# Designing a minibinder for a proteasome assembly chaperone family protein

The target was a proteasome assembly chaperone family protein from Haloarculaceae.

Target sequence: MSSDNISVVVSDDRPPVDTLVVGVSEYGLAGLTAVDYLADRDSMHEVGHLRTKEPPFITPFENGTPRHHTRLYVDEAASFAVVVGERFVPPAQAGSLATAITTAGRKLDASNMTMLTGAPVAHGPDDHVPFYIATPAYQDSYLDDTDIRPMGNGFLDGLSAELVARGIDESFPTGVFTTPTHPQTPDVAAAIRLLTALKEVHAIQIDTGPLEAFAANIEAHYQALAERMEAGDSDYLPDDRMYM

Starting binder sequence: MDKKKAIELLRELKEDLKDIFGDGKEELVESFGRIIKDVENSDVSEEELKYVVNFFQHMLLKAWFKKFREQNQ

All structures and effects on binding were predicted by computation rather than measured.

## Trial 1: F65V

With F65V, predicted binding fell far below that of the starting template, which was retained. On binder helix 3, F65 had nestled against target Y37, P210, L211 and F214, whereas valine only grazed F214. The binder shifted, and its K62 lost a salt bridge to target D36. Valine was probably too small to fill this hydrophobic patch.

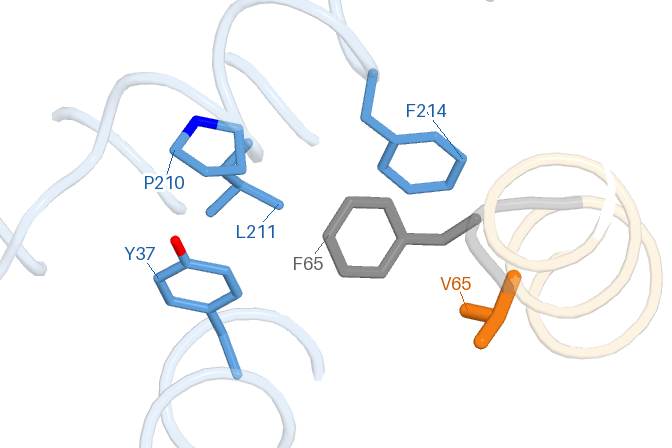
F65V beside target Y37, P210, L211 and F214, with the old side chain gray, the new one orange and target residues blue. In every panel, a dashed line is a polar contact in that particular model; some don't hold up in repeat predictions, and the text doesn't count them.

## Trial 2: H58N and F68M

After H58N and F68M, the binder showed a predicted loss in affinity, so the template stood. On helix 3, asparagine kept H58's contact with target L32 but lost its hydrogen bond to E86. Methionine preserved F68's contacts with target A213 and F214, but not N217. Removing either ring could have been responsible.

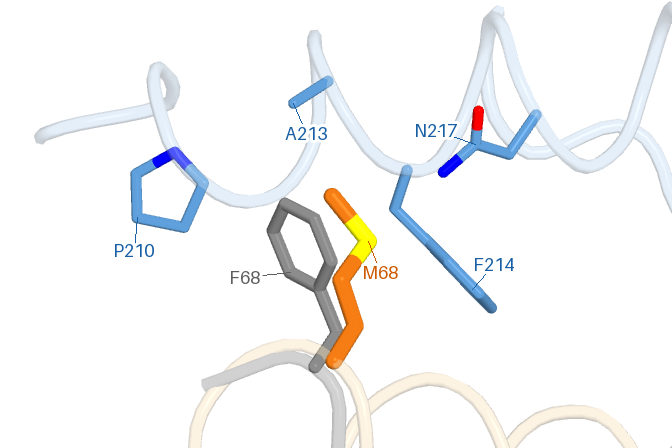
F68M beside target P210, A213, F214 and N217.

## Trial 3: E8R and Q57H

The variant with E8R and Q57H had higher computed affinity than the template and replaced it. On helix 1, E8 had lacked a steady partner, whereas arginine hydrogen-bonded to the backbone of target R228 and M229 and rested against M229. On helix 3, histidine kept Q57's contact with target P186 but gave up a hydrogen bond to the Q184 backbone. Arginine's long reach plausibly helped, although neither substitution was tested alone.

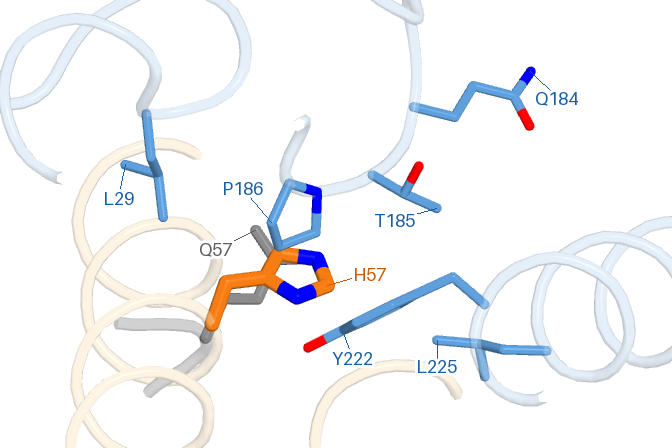
Q57H among target Q184, P186, Y222 and L225.

## Trial 4: N54Q

N54Q gave a binder predicted to be about as tight as the template, and was not adopted. On helix 3, N54 had only brushed target S25, L29 and F88. The longer glutamine also approached target E26 and P183, but its contacts were apparently too light to matter.

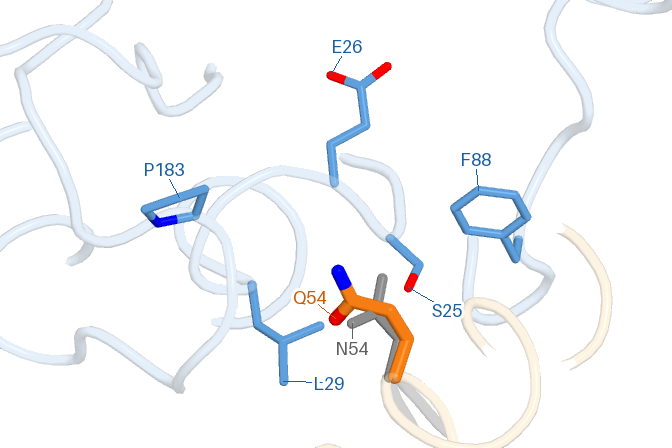
N54Q near target S25, E26, L29, F88 and P183.

## Trial 5: H58F and W64L

When the binder carried H58F and W64L, its predicted affinity fell, and the template was kept. On helix 3, phenylalanine added contacts with target L29 and D36 but could not reproduce histidine's hydrogen bond to E86. Leucine retained W64's contacts with target F214 and H221 but lost I218. Either the missing polar bond or the reduced bulk could explain the decline.

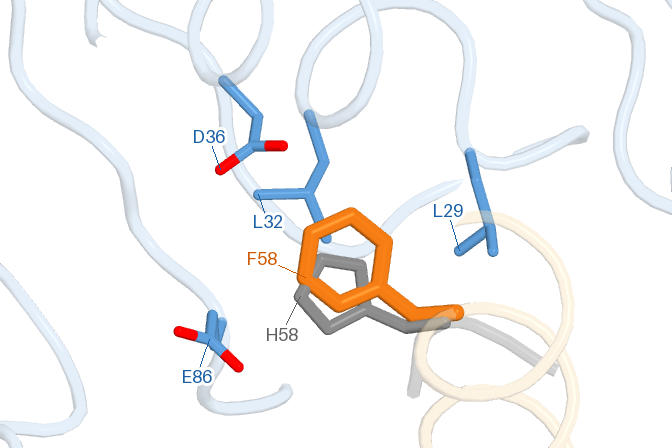
H58F beside target L29, L32, D36 and E86.

## Trial 6: K4L and E12V

After K4L and E12V, the modelled binder held the target about as tightly as the template did, and neither helix 1 substitution was kept. Position 4 had no stable target contact with either side chain. E12 had touched target L225 and formed a salt bridge with R228, whereas valine simply lay against R228. That salt bridge therefore seemed replaceable.

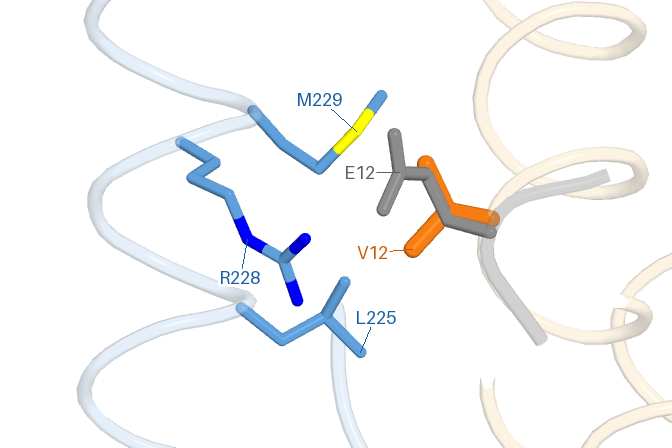
E12V near target L225, R228 and M229.

## Trial 7: H57R

With H57R, predicted binding moved downward, so the template kept histidine. Arginine maintained the contact with target P186 and hydrogen-bonded to the Q184 backbone, as the original glutamine had. Elsewhere, binder R8 lost its hydrogen bond to target R228, and binder L9 parted from target L225. A long, charged side chain may have fitted this site poorly despite the added bond.

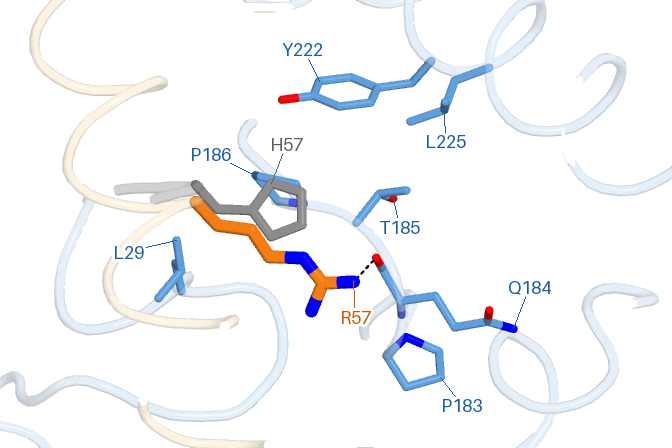
H57R among target Q184, P186, Y222 and L225.

## Trial 8: L9Y and W64Y

After L9Y and W64Y, the binder showed a large predicted loss in affinity relative to the template, and both were discarded. Y9 on helix 1 still met target L225 and M229. Y64 still met target F214, I218 and H221, even adding a hydrogen bond to H221. Binder L61 lost touch with target Y222, but the contacts did not explain so large a drop.

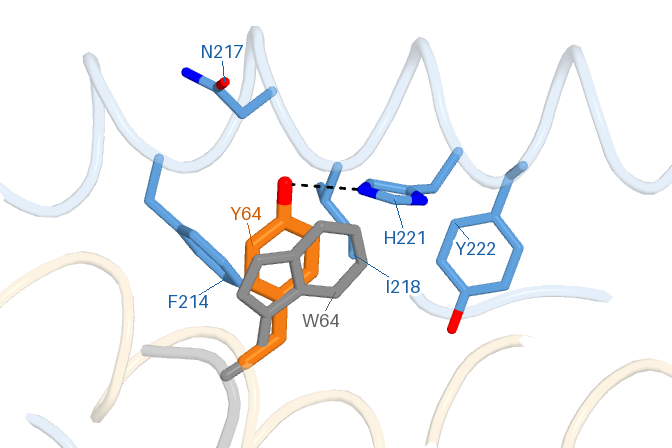
W64Y beside target F214, I218, H221 and Y222.

## Trial 9: L61K and K62M

The variant with L61K and K62M had far lower computed affinity than the template and was dropped. On helix 3, L61 had sat against target V188, F214 and Y222, but lysine met T33 instead. Methionine removed K62's salt bridge to target D36, along with a likely repulsion from target R67. Placing a charge at a hydrophobic site and breaking the salt bridge may both have contributed.

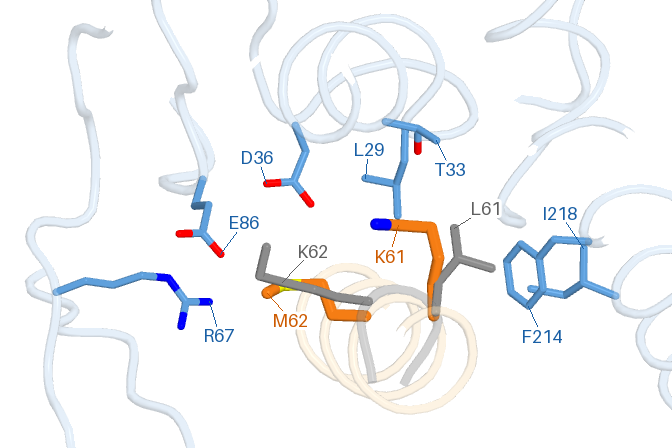
L61K and K62M among target T33, D36, R67, E86 and F214.

## Trial 10: D2E and W64L

D2E and W64L gave a binder predicted to be looser than the template, which stayed in place. Binder position 2, in a loop, had no steady target contact before or after, making W64L the likelier cause. Leucine still reached target F214, I218 and H221, but presumably covered them less fully than tryptophan's broad rings.

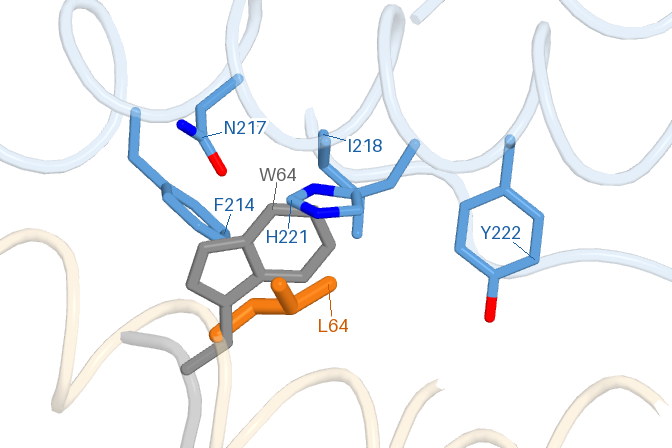
W64L beside target F214, I218, H221 and Y222.

## Trial 11: I20V and H57Y

When the binder carried I20V and H57Y, its predicted affinity fell sharply, leaving the template unchanged. On helix 1, valine lost I20's faint contact with target H221. Tyrosine kept H57's contact with target P186 and added T185 and L225. Its larger ring may have crowded the site, although its effect was not isolated.

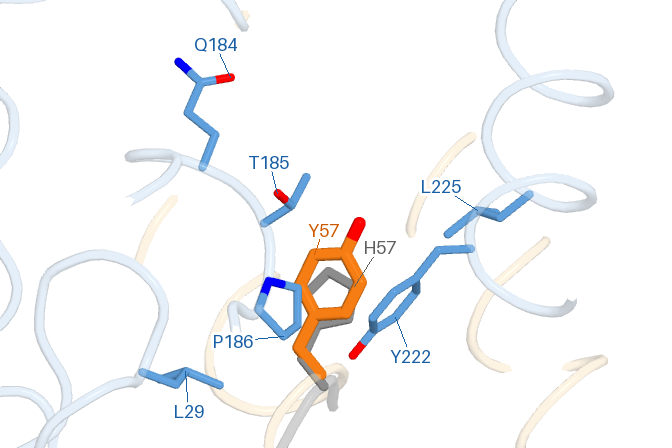
H57Y among target T185, P186, Y222 and L225.

## Trial 12: Y51D

After Y51D, the modelled binder held the target more tightly than the template did, and became the new template. On helix 3, Y51 had leaned on target P56, F88 and P90. Aspartate still touched target F88, hydrogen-bonded to its backbone and formed a salt bridge with R87. Matching this loop's charge and backbone polarity apparently outweighed the lost aromatic packing.

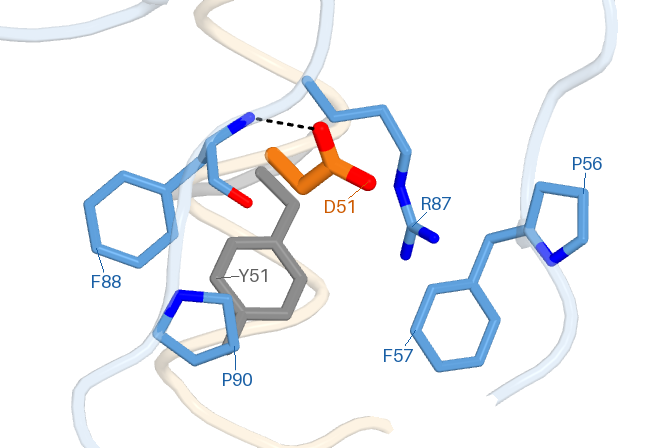
Y51D beside target P56, R87, F88 and P90.

## Trial 13: F55Y

With F55Y, predicted binding stayed about level, and the template kept phenylalanine. On helix 3, F55 had contacted target I58 and P60, while tyrosine retained only P60. The added hydroxyl made no hydrogen bond to the target, and either ring seemed adequate.

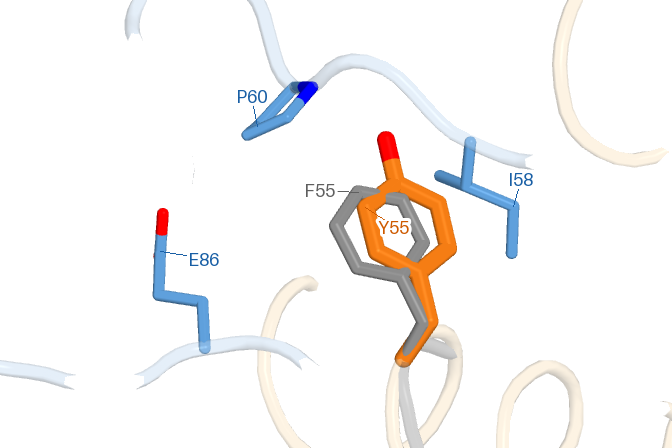
F55Y near target I58, P60 and E86.

## Trial 14: L60F

After L60F, the binder showed a predicted loss in affinity relative to the template and was set aside. On helix 3, L60 had only skimmed target Y222, whereas phenylalanine pressed against H221. Binder H57 gained a hydrogen bond to target Y222, but binder F68 lost contact with target N217. The extra bulk may have disturbed the seating of the helix.

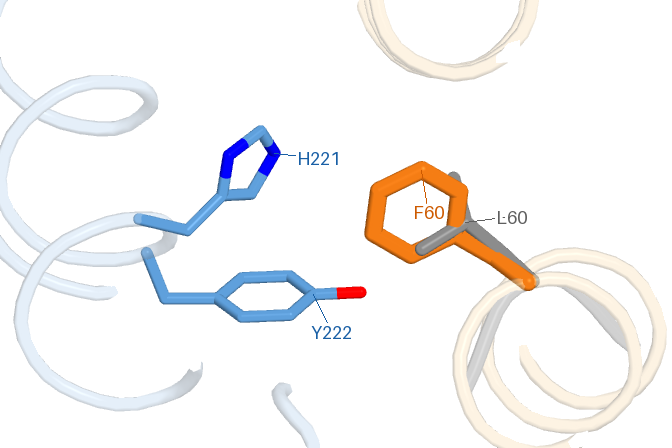
L60F beside target H221 and Y222.

## Trial 15: L9I

The L9I variant's computed affinity was lower than the template's, so leucine stayed. L9 had spanned target L225 and M229, but isoleucine reached only M229. Its helix 1 neighbors K5, R8 and E12 also lost target contacts. Isoleucine branches closer to the backbone, which suggested that shape mattered here as well as hydrophobicity.

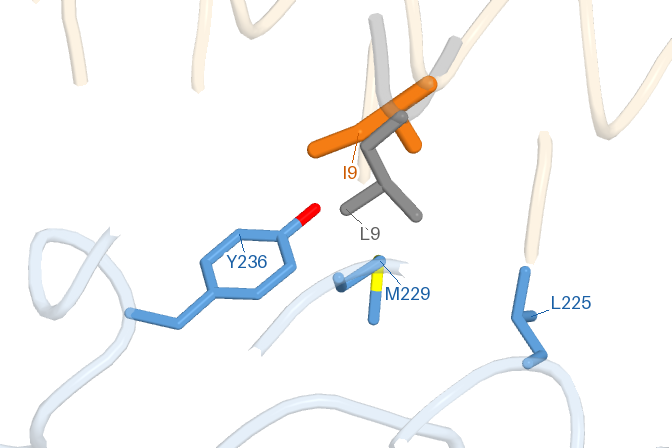
L9I near target L225, M229 and Y236.

## Trial 16: H57K and W64K

H57K and W64K gave a binder predicted to be much looser than the template, and neither was kept. K57 still met target P186, adding contact with Y222 and a hydrogen bond to the Q184 backbone. K64 lay along target F214, I218 and H221, as tryptophan had, while binder K5, R8 and L61 lost contacts. A flexible, charged chain probably replaced tryptophan poorly on this largely nonpolar surface, although H57K may also have hurt.

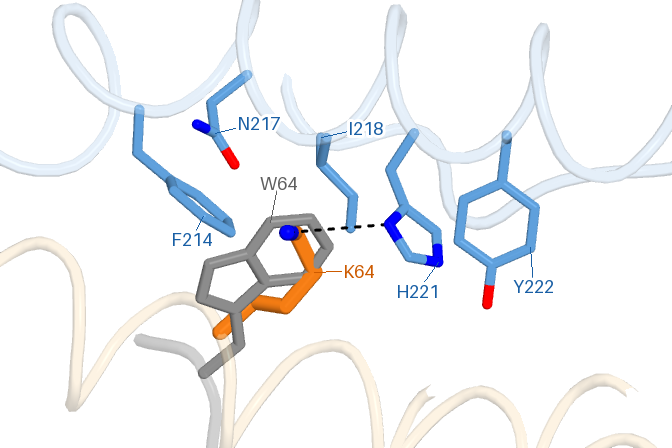
W64K beside target F214, I218, H221 and Y222.

## The final design

The best design came from trial 12 and carried E8R, Y51D and Q57H. It was predicted to bind more tightly than the starting binder, through a confidently modelled interface.

Final binder sequence: MDKKKAIRLLRELKEDLKDIFGDGKEELVESFGRIIKDVENSDVSEEELKDVVNFFHHMLLKAWFKKFREQNQ

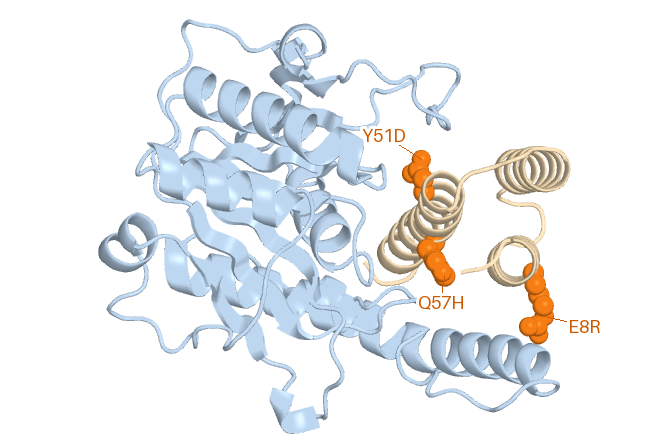
The final complex, with the target pale blue, the binder pale orange and the side chains changed by E8R, Y51D and Q57H as orange spheres.

## What this target wants from a binder

The predictions favored a hydrophobic core on binder helix 3, with leucine at 61 and large aromatic residues at 64, 65 and 68 gathered around target F214. Of these, only F65 was tested alone. Nearby, they favored aspartate at 51 facing target R87, and accepted phenylalanine or tyrosine at 55. Paired substitutions gave less direct support for binder H58 bonding to target E86 and binder K62 pairing with target D36. Histidine at 57 fared better than arginine.

On helix 1, the predictions favored leucine at 9 against target L225 and M229, and arginine at 8, introduced together with H57, reaching the target backbone. They argued against shrinking or charging the core, placing phenylalanine at 60, or using isoleucine at 9.